Substitutions in a minibinder against the Bkd operon transcriptional regulator

The target is the Bkd operon transcriptional regulator from Gammaproteobacteria.

Target sequence: MHKKNSRPLDTIDLAILAALYEDARTTNKDIAKRVGLAPSSCLERIKRLQTEHIIQGASLQVDLNALGGHIQAMISIRLSDHNRLAVDEFVAELLPLPEVLSVFHMGGNIDFLLHVTVTDSSHLRDFVFDQLTARPEVNHVESALVYEHRSSQQLPQF

Starting binder sequence: MGAKLLEGLKAMEKSLKEIAEEAKKAKDFSVYIQELKKNEKNKVKVGVAFDFEDGSMSAYAFPVEKEVIEEMAKLLKEFVESV

Predicted complex (target, then binder):
Amino acid sequence: MHKKNSRPLDTIDLAILAALYEDARTTNKDIAKRVGLAPSSCLERIKRLQTEHIIQGASLQVDLNALGGHIQAMISIRLSDHNRLAVDEFVAELLPLPEVLSVFHMGGNIDFLLHVTVTDSSHLRDFVFDQLTARPEVNHVESALVYEHRSSQQLPQF
Amino acid sequence: MGAKLLEGLKAMEKSLKEIAEEAKKAKDFSVYIQELKKNEKNKVKVGVAFDFEDGSMSAYAFPVEKEVIEEMAKLLKEFVESV
């Protein structure tokens, strides 16, 4: 078997993670049954995975249309200044913005990729100008509409 | 004053090829000037934004000294009035 093993996770740990990755609300009782453990043993494993920050949290998936976010976009950003302090400050200021779903620090020709949701095309344009191009360090912004976004519920395997 | 204009032109130079290529593909474009979000005296953002048929956009923006913009406006006014 040629699976990559870069961590002290065993096959039972991976099965627990796979169940929670598929549905984070899966109960300890159901997970224990799936993996063939007593509930107390399963709970101990889950607590260890949390304590070791292998499980880093869970979040809701929400219908963005119901919130008024009728448009999603990916925004590519190039900065004129790549020093570390400017980069950290840029991310810290953007991530809390209500339109921002996620921020990617990129390698290559672009510096950041933002996933955003907005109410309409005017809101998208206002966001770009008010929050991005108005910053002295931003020299290029490119938006592309996201028509659909889906996340895999299958735990990655190596 | 000339040095400040040259600084503005150098800030735009890297993007000129990209701007030219996007201008060929864009549905529409606008030239814009806006105040900087952070309090920087005597500078504004100058740029161009392109809108594409698929609803995407691209915007280039460069900090420029306000004096450069004011001098350009003065020179253009003088030219128009001299004709």

All structures and outcomes here are computed predictions, and none has been tested experimentally.

Mutant 1. Basically, changing the binder's glutamine 34 to histidine and serine 58 to glutamate pushes predicted binding sharply downward. Gln34, on the first strand, hydrogen-bonds to the target's Thr133 and the backbone of Phe129, and rests against Thr133 and Ala134. Ser58, on the third strand, hydrogen-bonds to target His140. The mutant has no reliable placement on the target, so its contacts are unknown, though a rigid ring may struggle to reproduce glutamine's bonds. The starting design stays.

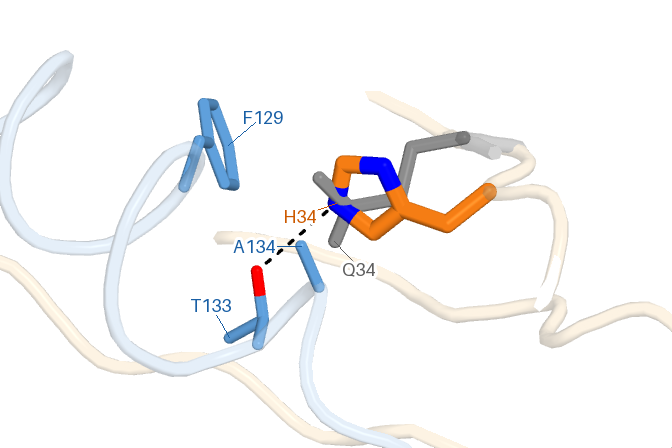
Glutamine 34 to histidine near target Phe129, Thr133 and Ala134, with the old side chain gray, the new one orange and the target's residues blue. In every panel, a dashed line is a polar contact in that particular model; the text goes by what most predictions agree on, which may be fewer bonds.

Mutant 2. Taking tyrosine 32 to glutamine and glutamate 35 to arginine appears to impair modelled binding. On the binder's first strand, Gln32 still lies against target Phe129, as the tyrosine does, and loop position 35 only grazes target Ala134 either way. The contacts don't explain the drop, although a polar amide is plausibly a poorer partner for Phe129 than an aromatic ring. Neither substitution is kept.

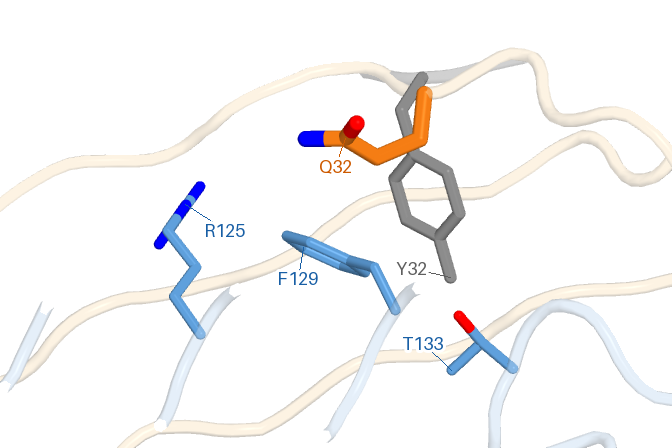
Tyrosine 32 to glutamine, with target Arg125, Phe129 and Thr133.

Mutant 3. Glutamate 40 to isoleucine with lysine 45 to tyrosine is a large loss for predicted binding. Lys45, on the binder's second strand, hydrogen-bonds to the backbone of target Thr133, Arg135 and Val138, where a helix ends in a loop. An amino group suits such a cluster of carbonyls. Tyr45 leans on target Thr133 and Pro136 but bonds only to the Pro136 backbone. Binder Ile40 gains closer contact with Pro136, while Ser58 loses its bond to target His140. I suspect the missing lysine bonds matter most. The pair is dropped.

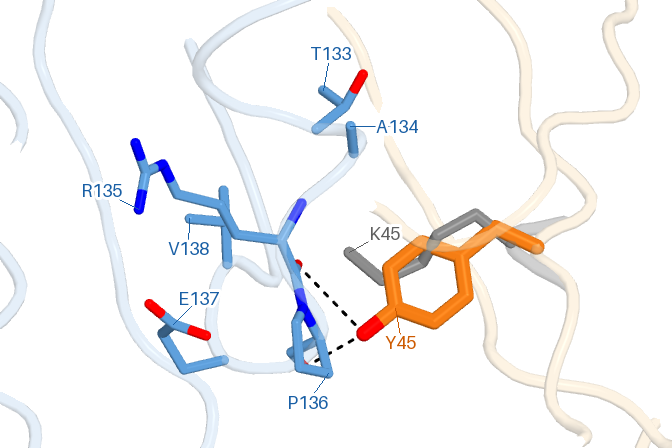
Lysine 45 to tyrosine, with the target stretch from Thr133 to Val138.

Mutant 4. Basically, lysine 45 to tyrosine plus tyrosine 60 to isoleucine sends predicted binding a long way down. The binder gives up the lysine's backbone bonds and also the third-strand tyrosine that both touches and hydrogen-bonds to target His140. Isoleucine has neither a ring nor a hydroxyl to offer there. No dependable complex emerges, and either change could be responsible. The starting design remains the best design so far.

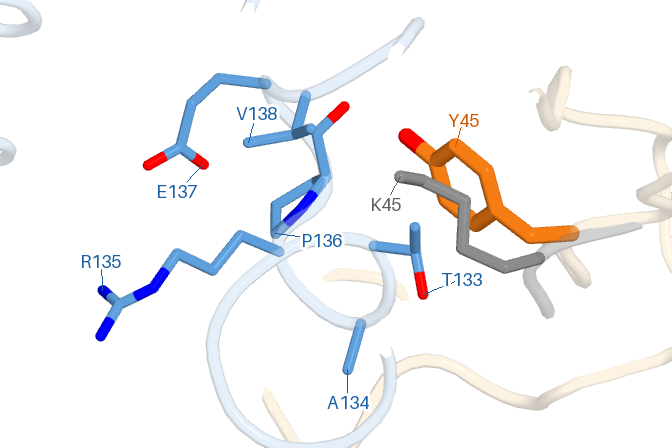
Lysine 45 to tyrosine laid onto the earlier design's pose, beside target Thr133 through Val138.

Mutant 5. Tyrosine 32 to threonine together with lysine 45 to arginine appears to impair predicted binding severely. The docking is too uncertain to read new contacts. Threonine has much less surface than tyrosine to lay against target Phe129. Arginine keeps the charge at binder position 45, but its broad, flat tip may not fit the backbone site that holds lysine's compact one. Both are discarded.

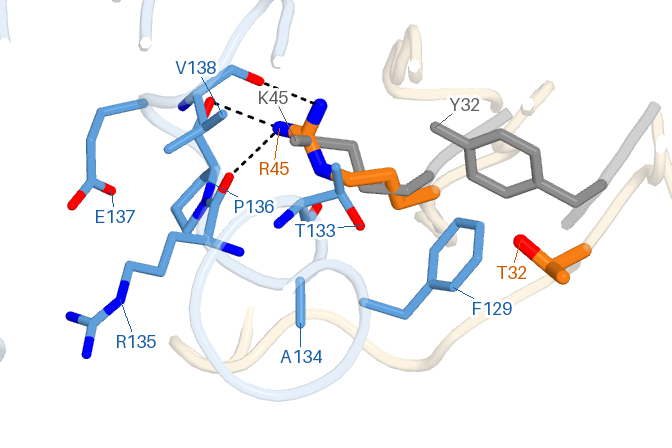
Lysine 45 to arginine and tyrosine 32 to threonine, with target Phe129 and Thr133 through Val138.

Mutant 6. Lysine 45 to arginine with tyrosine 60 to alanine is a heavy loss for computed binding. Again there is no trustworthy pose. Alanine removes the ring and hydroxyl that meet target His140, so arginine cannot be blamed alone. Still, every replacement of binder Lys45 has fared badly, whatever accompanies it, which suggests that its site wants lysine specifically. Nothing carries forward.

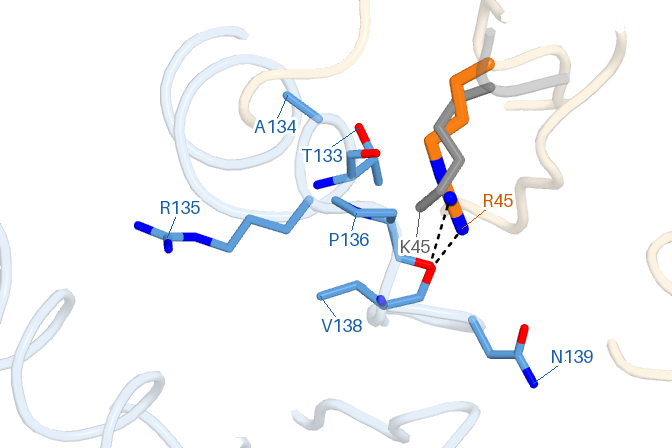
Lysine 45 to arginine, with target Thr133 through Pro136, Val138 and Asn139.

Mutant 7. Basically, alanine 3 to glutamate and methionine 57 to leucine push predicted binding strongly upward. Position 3, in the binder's first helix, has no lasting target contact before or after. On the third strand, Met57 sits against target Val128 and Phe129, whereas Leu57 sits against Arg125 and Val128, keeping the backbone bonds to target Ser143. Binder Lys38 loses a salt bridge to target Glu137, and Tyr60 its bond to His140. Branched, less flexible leucine may fit the target helix more snugly, but a contribution from Glu3 can't be excluded. This becomes the best design so far.

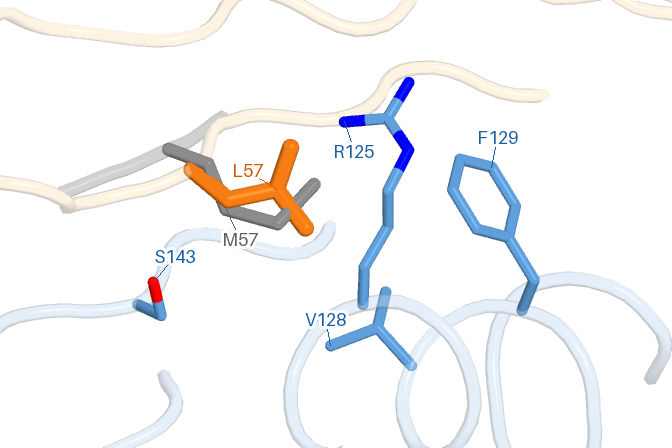
Methionine 57 to leucine, with target Arg125, Val128, Phe129 and Ser143.

Mutant 8. Aspartate 54 to glutamate with leucine 57 to phenylalanine appears to weaken modelled binding greatly. Asp54, in a binder loop, only brushes target Leu145 and Tyr147, while Leu57 is set against target Arg125 and Val128. The mutant finds no convincing position. My guess is that phenylalanine is too bulky for a space that accepts leucine or methionine, and disturbs the neighbouring strand pairing. Mutant 7 stays.

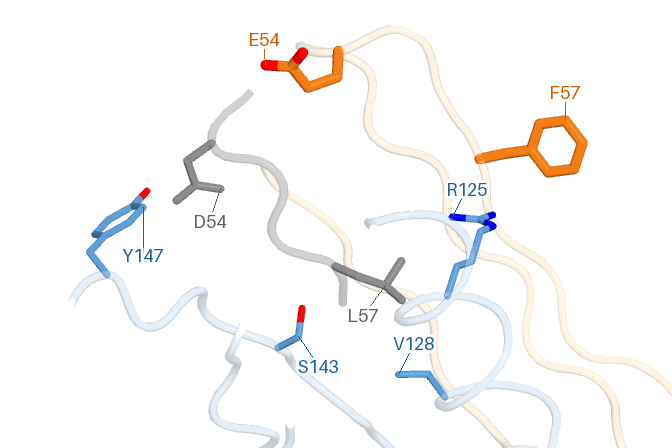
Leucine 57 to phenylalanine and aspartate 54 to glutamate laid onto the earlier design's pose, with target Arg125, Val128, Ser143 and Tyr147.

Mutant 9. Lysine 38 to arginine plus serine 58 to alanine is a major loss for predicted binding. From a binder loop, Lys38 forms salt bridges with target Glu89 and Glu93. Arg38 pairs with Glu93 and Glu137 instead and touches Pro136, much as lysine does in the starting design. Ala58 touches target Glu142 but cannot hydrogen-bond to His140. That missing hydroxyl is a plausible cause, though the substitutions aren't separated. New contacts with target Leu124 and Leu145 don't compensate, and the pair is dropped.

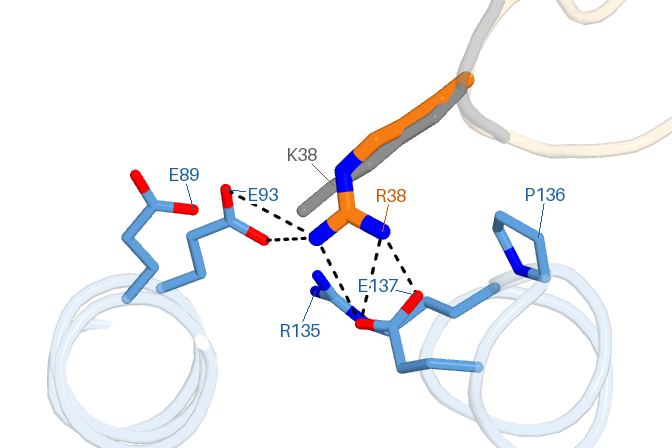
Lysine 38 to arginine, with target Glu89, Glu93, Arg135, Pro136 and Glu137.

Mutant 10. Basically, glutamine 34 to glutamate and leucine 36 to phenylalanine drive expected binding steeply downward. In the best design so far, Gln34 hydrogen-bonds to target Thr133 and the backbone of Phe129 and Ala134. Glu34 merely touches Ala134, which makes chemical sense because a carboxylate has no hydrogen to donate to carbonyls. Phe36, in the binder's loop, rests on target Pro136 as leucine does, so position 34 is the likelier cause. Neither is kept.

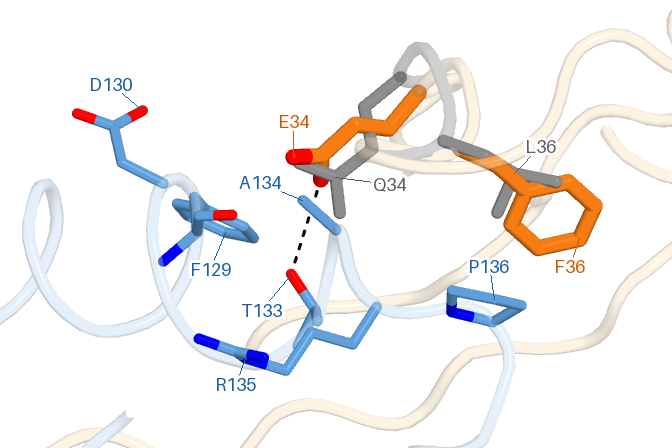
Glutamine 34 to glutamate and leucine 36 to phenylalanine, with target Phe129, Asp130 and Thr133 through Pro136.

Mutant 11. Alanine 49 to leucine with alanine 61 to proline appears to have no real effect on predicted binding. Leu49, on the binder's second strand, keeps alanine's contact with target Phe129 and reaches Arg125, while binder Ser30 loses its bond to that arginine. Pro61, on the third strand, gives up a backbone bond to target Asn139 but nestles against Thr133, Val138 and Asn139. Binder Tyr60 regains its bond to target His140. Gains and losses may simply cancel, and mutant 7 stays.

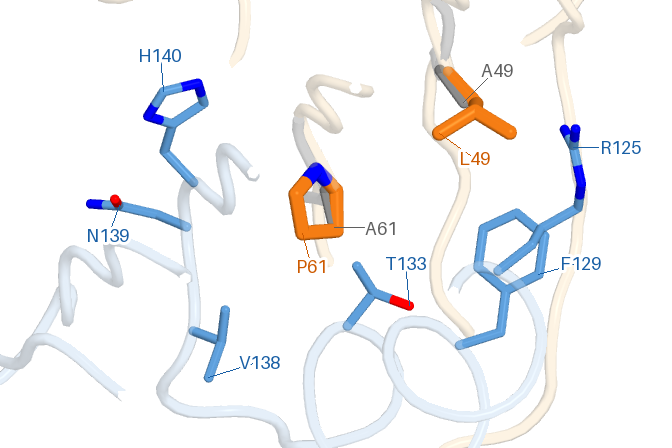
Alanine 61 to proline and alanine 49 to leucine, with target Arg125, Phe129, Thr133, Val138, Asn139 and His140.

Mutant 12. Glutamate 22 to phenylalanine with alanine 49 to asparagine is a large loss for modelled binding. Glu22, in the binder's first helix, lies near target Glu142, so removing its charge might seem helpful, yet no reliable complex forms. Position 49 faces target Phe129 and tolerates leucine, so polar asparagine may be unwelcome on that greasy surface. The new phenylalanine could also be at fault. Both are discarded.

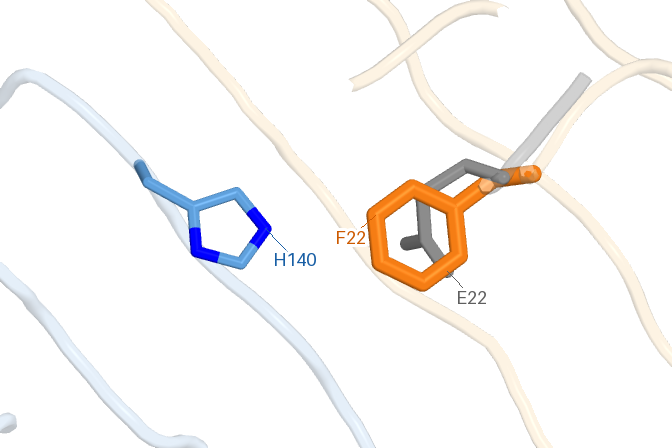
Glutamate 22 to phenylalanine laid onto the earlier design's pose, with target His140.

Mutant 13. Basically, glutamate 35 to arginine and alanine 61 to leucine push predicted binding far downward. The pose is too uncertain to give contacts. Binder position 35 hardly meets the target, and mutant 2 still docks with arginine there. That points tentatively to Leu61, which may crowd a spot beside target Thr133 and Asn139 where compact alanine and proline fit. Mutant 7 remains the best design so far.

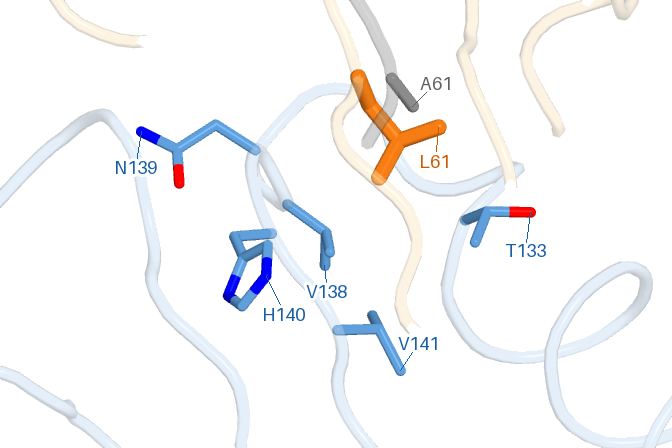
Alanine 61 to leucine, with target Thr133 and Val138 through Val141.

Mutant 14. Tyrosine 32 to phenylalanine with asparagine 39 to proline appears to improve predicted binding. Phe32 keeps the ring against target Phe129 and adds contact with Thr133, and binder Tyr60 recovers its hydrogen bond to target His140. Shedding the hydroxyl may let the ring settle closer to the helix. Position 39 has no persistent target contact either way, but proline could stiffen that binder loop, so the credit is unresolved. Both join Glu3 and Leu57 in the best design so far.

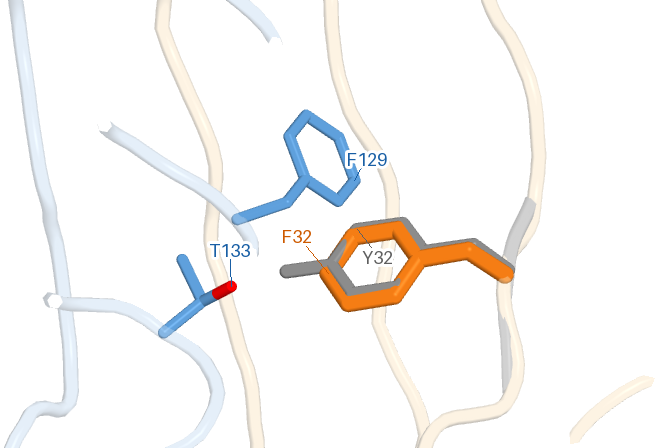
Tyrosine 32 to phenylalanine, with target Phe129 and Thr133.

Mutant 15. Phenylalanine 32 to isoleucine with glutamine 34 to threonine is a big loss for computed binding. Ile32 keeps target Phe129 but loses Thr133. Thr34 holds no regular contact, presumably being too short to reach glutamine's partners. Binder Glu18 also loses its salt bridge to target Arg78, while Lys38 gains one to Glu137. Both changes loosen the first strand's hold on the target helix, and neither is kept.

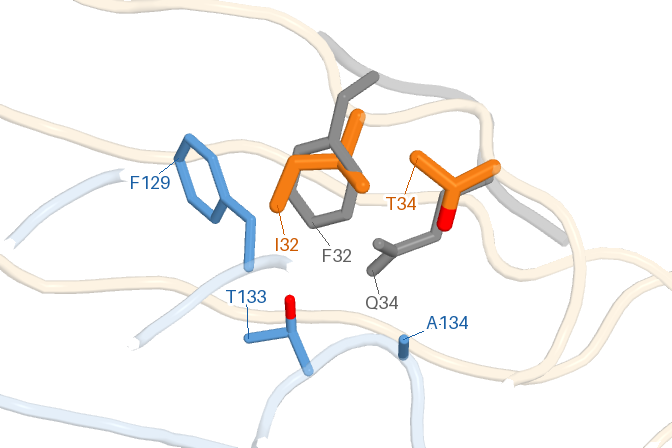
Glutamine 34 to threonine and phenylalanine 32 to isoleucine, with target Phe129, Thr133 and Ala134.

Mutant 16. Basically, glutamine 34 to alanine and glutamate 35 to aspartate pull predicted binding sharply down. Ala34 loses all of glutamine's steady contacts, and binder Phe32 slips off target Thr133. Asp35 just skims target Ala134, as glutamate does. With such a mild partner substitution, this is the clearest hint that the glutamine's hydrogen bonds matter. Mutant 14 stays.

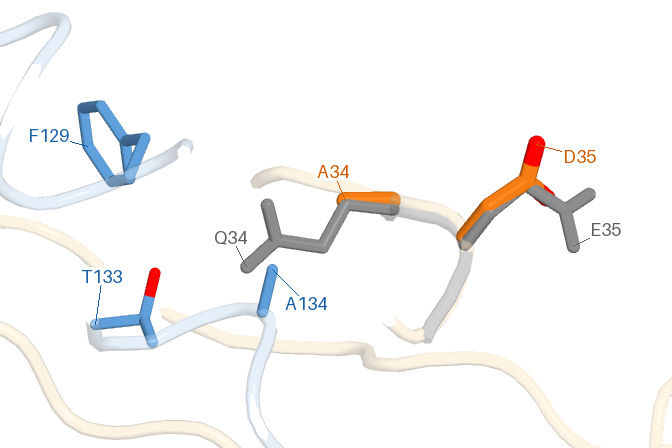
Glutamine 34 to alanine and glutamate 35 to aspartate, with target Phe129, Thr133 and Ala134.

Mutant 17. Glutamate 13 to lysine with alanine 61 to proline appears to leave modelled binding about the same. Position 13, in the binder's first helix, makes no sustained target contact with either charge. Proline, lacking a backbone NH, again trades the bond to target Asn139 for contact with Val138 and Asn139 while keeping Thr133. The exchange looks roughly even and is not carried forward.

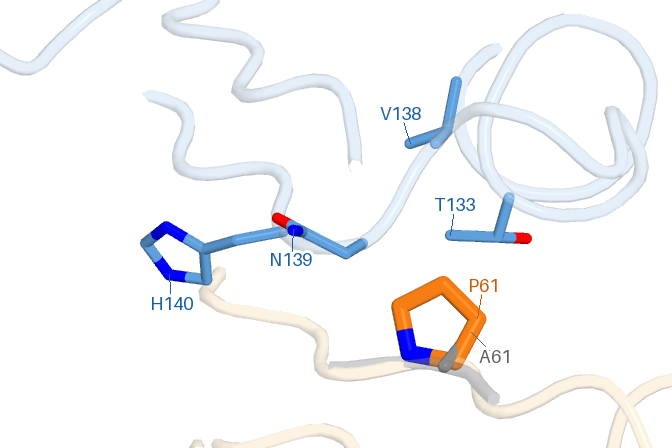
Alanine 61 to proline, with target Thr133, Val138, Asn139 and His140.

The best design overall is mutant 14, which carries alanine 3 to glutamate, tyrosine 32 to phenylalanine, asparagine 39 to proline and methionine 57 to leucine. It is predicted to bind far better than the starting design, with a confidently modelled interface.

Final binder sequence: MGEKLLEGLKAMEKSLKEIAEEAKKAKDFSVFIQELKKPEKNKVKVGVAFDFEDGSLSAYAFPVEKEVIEEMAKLLKEFVESV

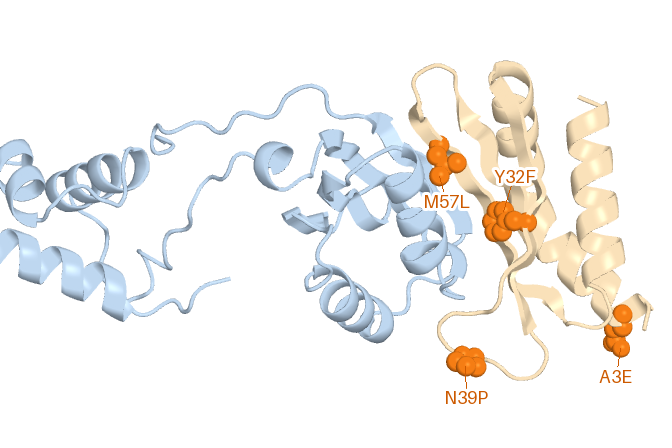
The whole final complex, with the target pale blue, the binder pale orange and the side chains that differ from the start as orange spheres.

So what does this target want? With the caveat that every substitution comes paired with another, the predictions favor a binder that pairs with the target's strand and covers the adjacent helix. Binder residues 57, 59 and 61 make backbone bonds to target Ser143, Val141 and Asn139. Against the helix, the favored side chains are leucine at 57, phenylalanine at 32, nonpolar alanine or leucine at 49, and compact alanine or proline at 61.

The predictions also favor precise hydrogen-bond donors at the end of that helix, namely binder Gln34 and Lys45, and keeping the hydroxyls of Ser58 and Tyr60 for target His140. Around the edge, binder Glu18 and Asp51 pair with target Arg78 and Arg125, though neither is varied here, and Lys38 meets target Glu89 and Glu93. The changes to avoid, going by the predictions, are replacing Gln34 or Lys45 even with close relatives, losing the ring at 32, making 49 polar, and adding bulk such as phenylalanine at 57 or leucine at 61.